# Side-chain swaps in a nanobody against an archaeal LexA-domain protein

Target, an archaeal protein containing a LexA repressor DNA-binding domain: MTCELSEYELDILYKIVRKNRWCKKHISQDDIVRGFPSHDIGIYKNAIKSLIKKGLLVCYKSKGRNDVCIPKRNRATIIEIFDAHNFEIWFIR

Starting nanobody: QVQLVESGGGLVQAGGSLRLSCAASGSSYSYDNMGWYRQAPGKERELVAAIDFDDGSTYYADSVKGRFTISRDNAKNTVYLQMNSLKPEDTAVYYCAAVIEYRGRKYWGQGTQVTVSS

Computed backbone of the complex, before any changes:
């Protein structure tokens, strides 16, 4: 059920969408968590792992890094998740 | 903690202008975007205009394009909505909304009434 995401998982998805990483482009996990409170970095990294396990993120191995992105096939699901949580998504409609 | 304070609403004749302001405070984190929604009696709240704090890009609802302009104060977490050529159908409570630090949840102001008389 797509509405069972933690607030940390939602923050991760929102940031990736704001950075336009729909798997034509990808982003390192360090770059994703940069800017979140430093005491929460471990929680956000675990949220990334959870999103990969749930199939909402795809992992790319790139030159010793494990980058992530949201597959385009998930766009409708992502929009539904954000709408259910009243997130601001005018930039992707 | 986060507070949004709207101002500038009121009663105006059709064809007139109003300028709404929204000041955001109470967060140590940067703002991602801010925008204006409106809700007329018996209608759902709708997004009117929004501005991205990273690159300055804007959104406008079709019903207000060419008449409304959203802008921000570069030094503050403040946005403005310049409303020109006002019509009676623009009558609504206007709400400021803000998104902080790429965390998609909105923070809302209390709303300011805009009434356009014919």

The target site comprised helical residues Leu10, Asp11, Tyr14, Lys15, Arg18, Lys19, Tyr44, Phe82, Trp90 and Phe91, and loop residues Phe36, Pro37, Asn86, Phe87 and Glu88. Numbering is sequential along each chain, with no antibody scheme applied.

All structures and outcomes here came from computation, and no affinity was measured. Each round was built on, and compared with, the best design so far, initially a nanobody that could not be reliably placed on the target.

## Round 1: valine 99 and arginine 103 to tyrosine

Swapping both valine 99 and arginine 103 to tyrosine was predicted to diminish binding. These CDR3 changes left the nanobody's placement uncertain, so no contact explained the loss.

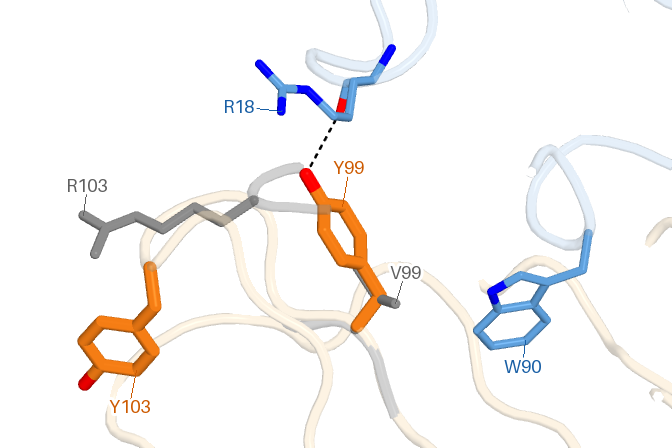
Tyrosines 99 and 103 with target Arg18 and Trp90, the old binder laid onto the new pose (old side chains gray, new orange, target blue). In every panel, a dashed line is a polar contact in that particular model; a bond that most other predictions lack is treated as absent in the text.

## Round 2: asparagine 33 to glycine

Changing asparagine 33 to glycine in CDR1 was predicted to be tolerated. Gly33, which has no side chain, made no lasting target contact, and the starting design was retained.

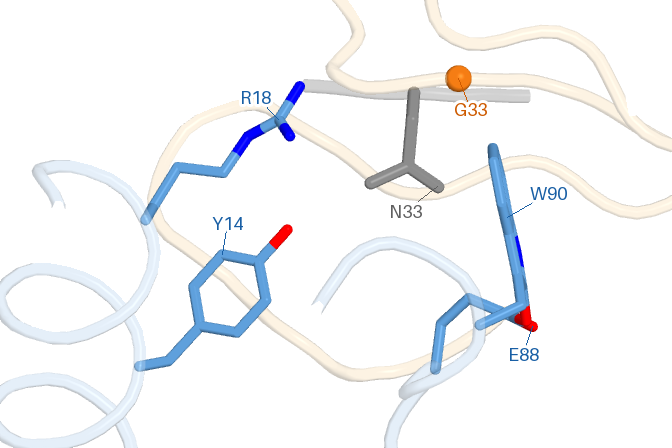
Asparagine 33 to glycine, with target Tyr14, Arg18 and Trp90.

## Round 3: tyrosine 102 to arginine

With tyrosine 102 swapped to arginine, computed binding went down. A positive chain replaced an aromatic ring in CDR3, but there was no dependable pose to interpret.

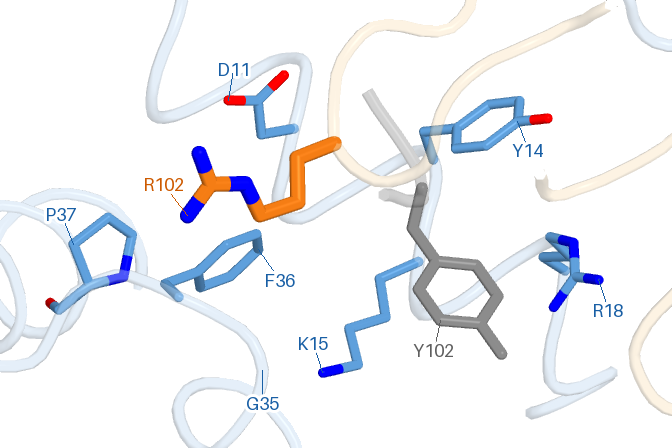
Tyrosine 102 to arginine, with target Lys15, Arg18 and Phe36.

## Round 4: tyrosine 102 to glutamate

Tyrosine 102 to glutamate also gave a poorer predicted binder, again without a settled pose. As both charges fared badly, the ring itself may have mattered.

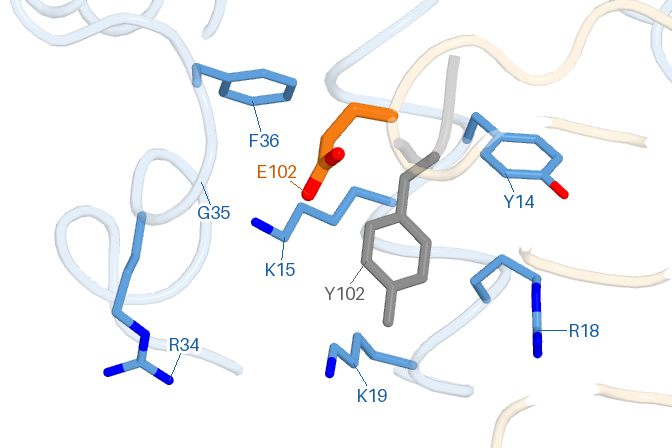
Tyrosine 102 to glutamate, with target Lys15, Arg18 and Lys19.

## Round 5: tyrosine 29 to valine, arginine 103 to tryptophan

The pairing of tyrosine 29 to valine in CDR1 with arginine 103 to tryptophan scored below the starting design. The binding mode stayed unresolved, and neither swap could be singled out.

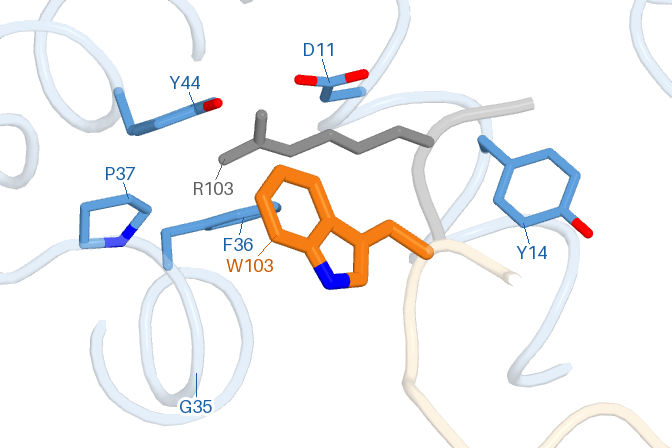
Arginine 103 to tryptophan, with target Asp11, Phe36 and Tyr44.

## Round 6: asparagine 33 to isoleucine, arginine 103 to tryptophan

Asparagine 33 to isoleucine, combined with arginine 103 to tryptophan, was predicted to be damaging. Two more hydrophobic side chains produced no credible placement, and the starting sequence remained the best design so far.

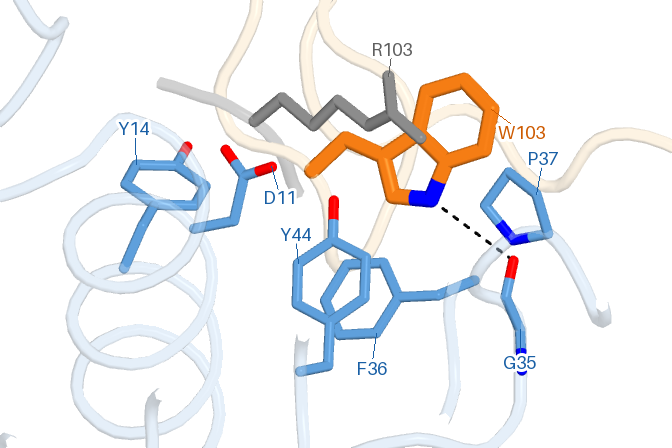
Arginine 103 to tryptophan, with target Tyr14, Phe36 and Pro37.

## Round 7: glycine 104 to serine, lysine 106 to arginine

Together, glycine 104 to serine and lysine 106 to arginine were predicted to boost binding. CDR3 now had defined contacts. Its Ser104 rested against target Leu10, Tyr14 and Phe87, and hydrogen-bonded to Asp11 through both backbone and side chain. Its Arg106 lay against target Phe87 and hydrogen-bonded to the Glu88 backbone.

Serine restricts a loop more than glycine does, and arginine's flat tip suits aromatic surfaces, so either could have helped. Both were carried forward.

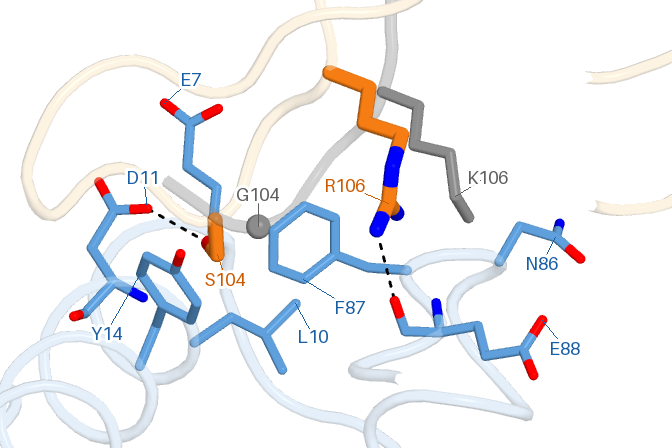
Glycine 104 to serine and lysine 106 to arginine, with target Asp11, Tyr14, Phe87 and Glu88.

## Round 8: serine 57 to phenylalanine

Computed binding went up when serine 57 was swapped to phenylalanine. In CDR2, the serine had only grazed target Trp90, whereas the ring packed against Trp90, Phe91 and Arg93, plausibly covering an exposed aromatic patch.

The nanobody also gained a contact from framework Leu47 to target Glu88, and salt bridges from its Asp55 and Arg103 to target Arg93 and Asp11, respectively. Phe57 was kept.

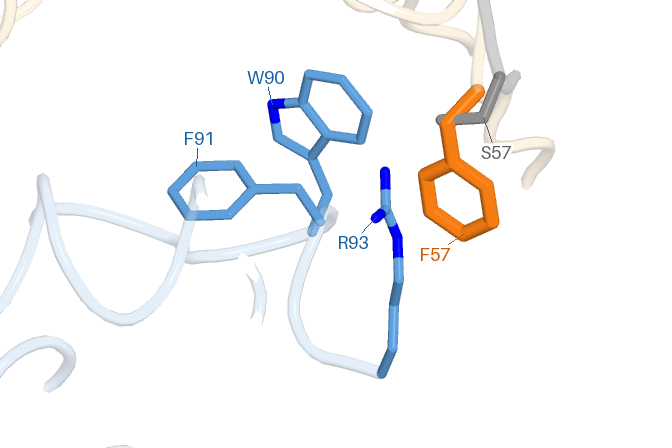
Serine 57 to phenylalanine, with target Trp90, Phe91 and Arg93, the old binder laid onto the new pose.

## Round 9: serine 104 to alanine

Serine 104 to alanine yielded a better predicted binder. Alanine preserved the packing against target Leu10, Tyr14 and Phe87 and the backbone hydrogen bond to Asp11, giving up only the side-chain bond. A methyl group probably suited these largely nonpolar surroundings better than a hydroxyl, which is costly to strip of water. This became the best design so far.

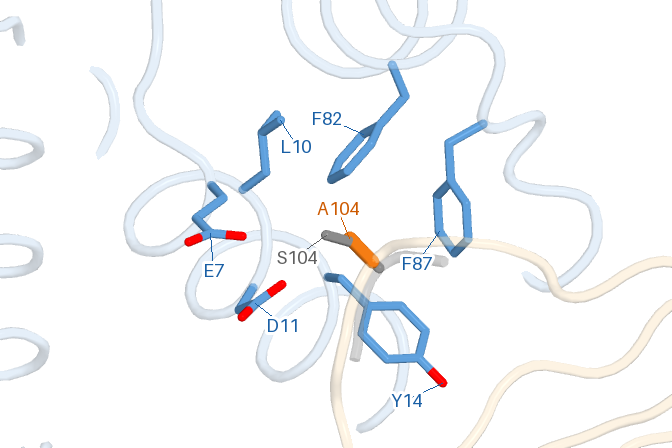
Serine 104 to alanine, with target Leu10, Asp11, Tyr14 and Phe87.

## Round 10: asparagine 33 to phenylalanine

Asparagine 33 to phenylalanine was predicted to diminish binding sharply. The asparagine had touched target Trp90, and the ring reached Arg18 as well. Although the nanobody's Tyr37 and Arg106 gained interactions with target Glu88, its Val99 left target Phe87, and its Ala104 lost Leu10 and the Asp11 hydrogen bond. The added bulk may have pushed CDR3 out of position, and Asn33 was retained.

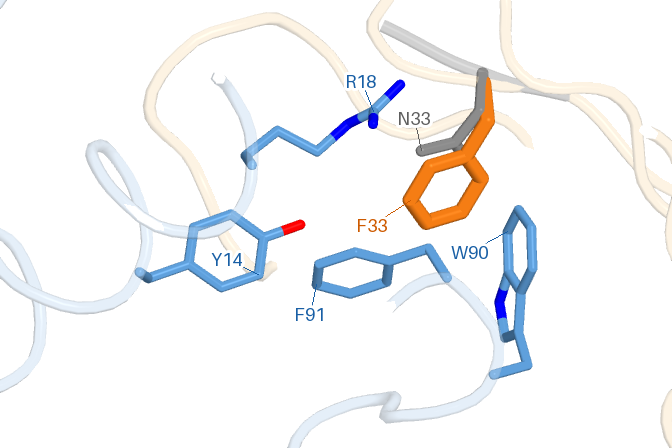
Asparagine 33 to phenylalanine, with target Arg18 and Trp90, the old binder laid onto the new pose.

## Round 11: arginine 103 to threonine

The arginine 103 to threonine variant scored below the best design so far. Arginine had formed salt bridges with target Glu7 and Asp11 and a hydrogen bond with Tyr44. Threonine, short and neutral, merely brushed Asp11, Tyr14 and Phe87, suggesting that reach and charge had both been useful.

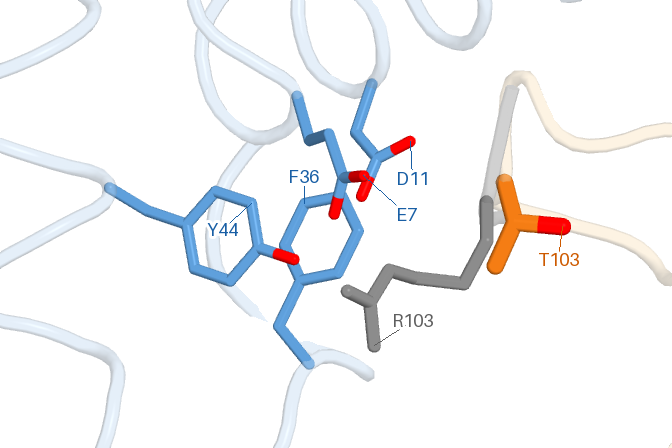
Arginine 103 to threonine, with target Glu7, Asp11 and Tyr44.

## Round 12: aspartate 55 to glutamine

Swapping aspartate 55 to glutamine in CDR2 left computed binding essentially unchanged. The salt bridge to target Arg93 disappeared, and glutamine found no stable partner. That ion pair may have contributed little, or new contacts, such as nanobody Tyr102 against target Arg18, may have compensated. The swap was not adopted.

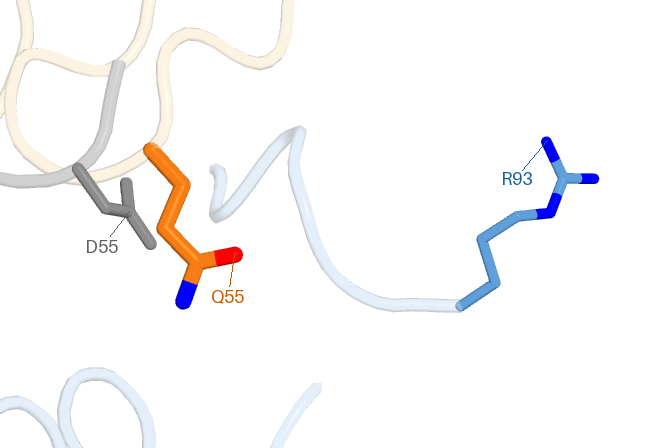
Aspartate 55 to glutamine, with target Arg93.

## Round 13: arginine 103 to proline

Arginine 103 to proline was predicted to be damaging. Proline packed against target Asp11 and Phe36 but could not reproduce arginine's polar bonds. The nanobody's Arg105 picked up a salt bridge to target Asp11, yet its Ala104 lost Leu10 and the Asp11 hydrogen bond. Besides removing a charge, the rigid ring may have distorted the loop.

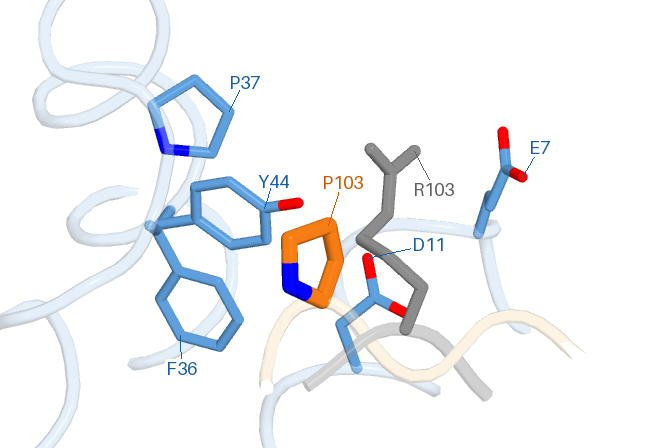
Arginine 103 to proline, with target Glu7, Asp11 and Phe36.

## Round 14: asparagine 33 to phenylalanine, alanine 104 to glycine

Combining asparagine 33 to phenylalanine with alanine 104 to glycine gave a poorer predicted binder. Phe33 contacted target Arg18, Trp90 and Phe91. Gly104 abandoned alanine's site at target Leu10, Tyr14 and Phe87 for a backbone-to-backbone hydrogen bond with Glu88. The drop was smaller than with Phe33 alone, perhaps because a more flexible loop accommodated the ring. Neither swap was kept.

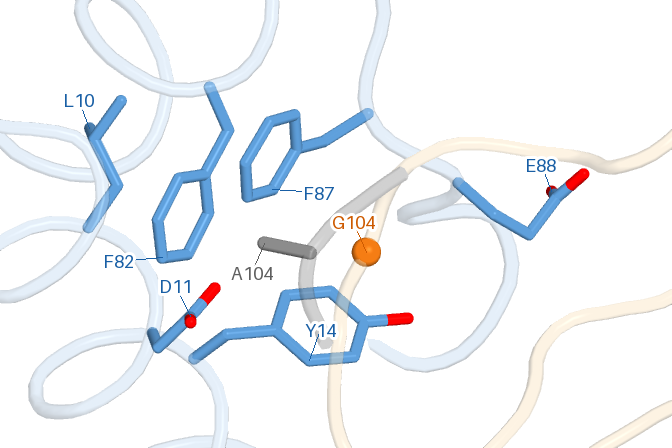
Alanine 104 to glycine, with target Leu10, Tyr14, Phe87 and Glu88.

## Round 15: tyrosine 59 to threonine

Tyrosine 59 to threonine scored level with the best design so far. Both side chains touched target Trp90, so a full ring seemed unnecessary at this CDR2 position. Tyr59 stayed.

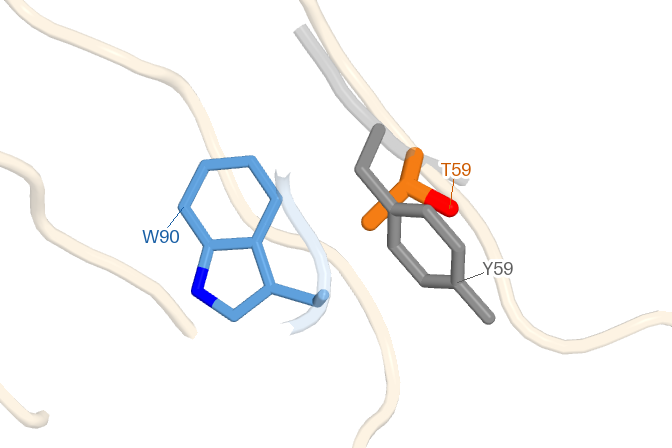
Tyrosine 59 to threonine, with target Trp90.

## Round 16: arginine 103 to aspartate

Computed binding fell steeply with arginine 103 swapped to aspartate. The nanobody could no longer be placed reliably. Repulsion from arginine's former partners, target Glu7 and Asp11, was a likely cause, consistent with the milder losses for neutral threonine and proline.

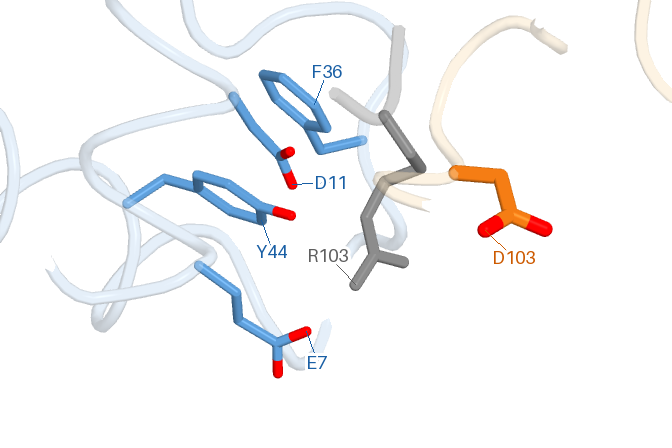
Arginine 103 to aspartate, with target Glu7 and Asp11, the variant laid onto the earlier design's pose.

## Round 17: phenylalanine 57 to tyrosine

Phenylalanine 57 to tyrosine was predicted to be tolerated. Either ring packed against target Trp90, Phe91 and Arg93, and the hydroxyl brought no evident benefit. Phe57 remained in place.

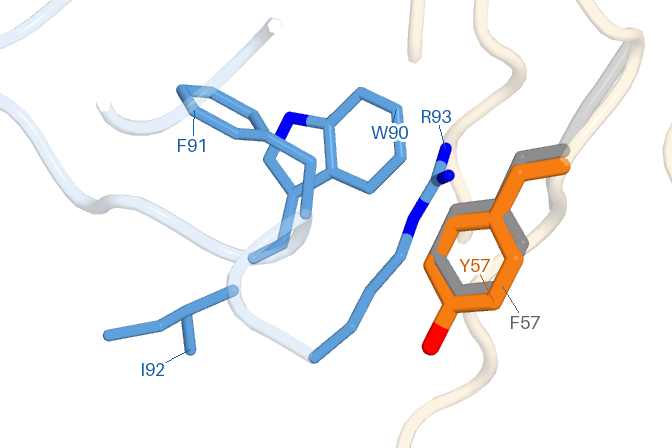
Phenylalanine 57 to tyrosine, with target Trp90, Phe91 and Arg93.

## Round 18: aspartate 32 to tyrosine

Aspartate 32 to tyrosine in CDR1 was predicted to diminish binding. Aspartate had hydrogen-bonded to target Tyr14 and formed a salt bridge with Arg18. Tyrosine lost both, although it kept a backbone bond to Arg18 and packed against Tyr14, Lys15 and Arg18. The nanobody's Val99 and Ala104 also lost target Phe87 and Leu10, respectively. A compact acid apparently fitted better, and Asp32 was retained.

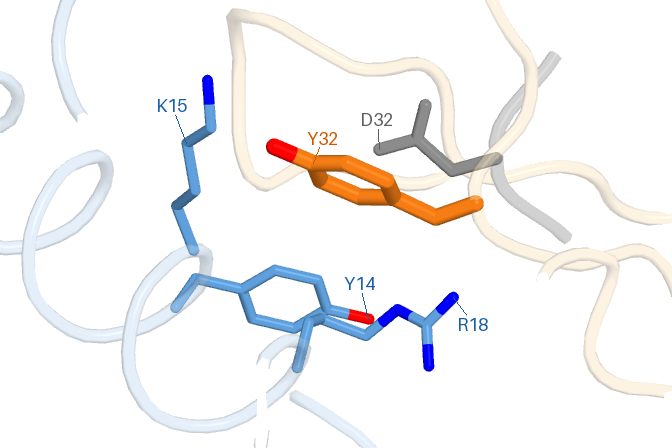
Aspartate 32 to tyrosine, with target Tyr14, Lys15 and Arg18.

## Round 19: glutamate 101 to arginine

Glutamate 101 to arginine in CDR3 was predicted to be advantageous. Glutamate had scarcely reached target Phe36, and arginine sat near the like-charged target Arg18, so its own contacts did not explain the gain. The benefit may have been indirect, since the nanobody's Asp54 gained a salt bridge to that arginine and its Tyr102 packed against it. The swap was kept.

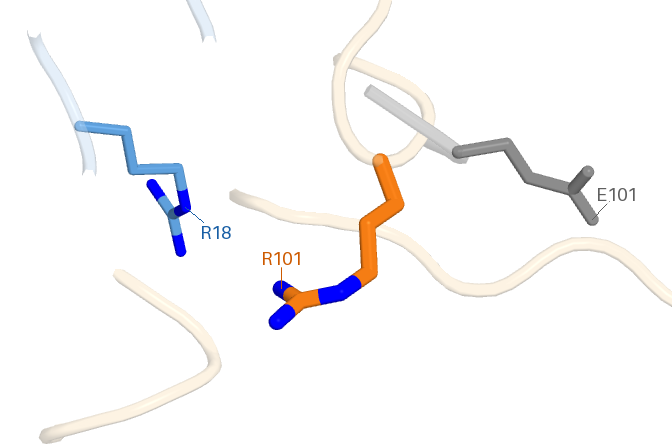
Glutamate 101 to arginine, with target Arg18.

## The final design

The round 19 design was the best overall. It scored far above the start and had a confidently predicted interface. It carried serine 57 to phenylalanine, glutamate 101 to arginine, glycine 104 to alanine (by way of serine) and lysine 106 to arginine.

Final nanobody: QVQLVESGGGLVQAGGSLRLSCAASGSSYSYDNMGWYRQAPGKERELVAAIDFDDGFTYYADSVKGRFTISRDNAKNTVYLQMNSLKPEDTAVYYCAAVIRYRARRYWGQGTQVTVSS

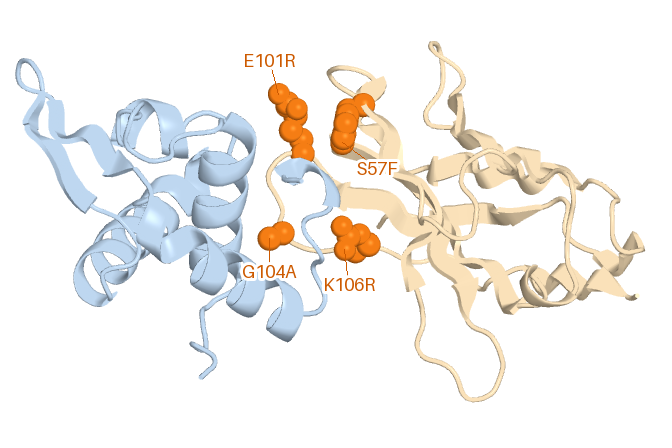
The final complex, with the target pale blue, the binder pale orange and side chains differing from the start as orange spheres.

## What the predictions favored

The predictions favored a CDR3 seated on target Leu10, Tyr14 and Phe87. Alanine at nanobody position 104 suited this patch while its backbone bonded to target Asp11. The nanobody's Val99 and Arg106 also covered Phe87, although Arg106 was never tested alone.

Target Trp90 formed a second anchor, surrounded by nanobody Asn33, Leu47, Ala50, Phe57 and Tyr59. Position 57 favored an aromatic ring, whereas 59 also accepted threonine. Target Arg18 was met by three nanobody aspartates, at 32, 52 and 54, and by Tyr102, which also touched target Lys15 and Phe36.

Arginine was preferred at nanobody position 101, for unclear reasons, and at 103. The final model showed Arg103 only against target Phe36, so its earlier salt bridges may not be the whole explanation.

The predictions argued against replacing the nanobody's Arg103, especially with an acid, against a charge at 102, and against bulky rings at 32 or 33. Added packing did not pay when it came with a loosening of CDR3 from its site.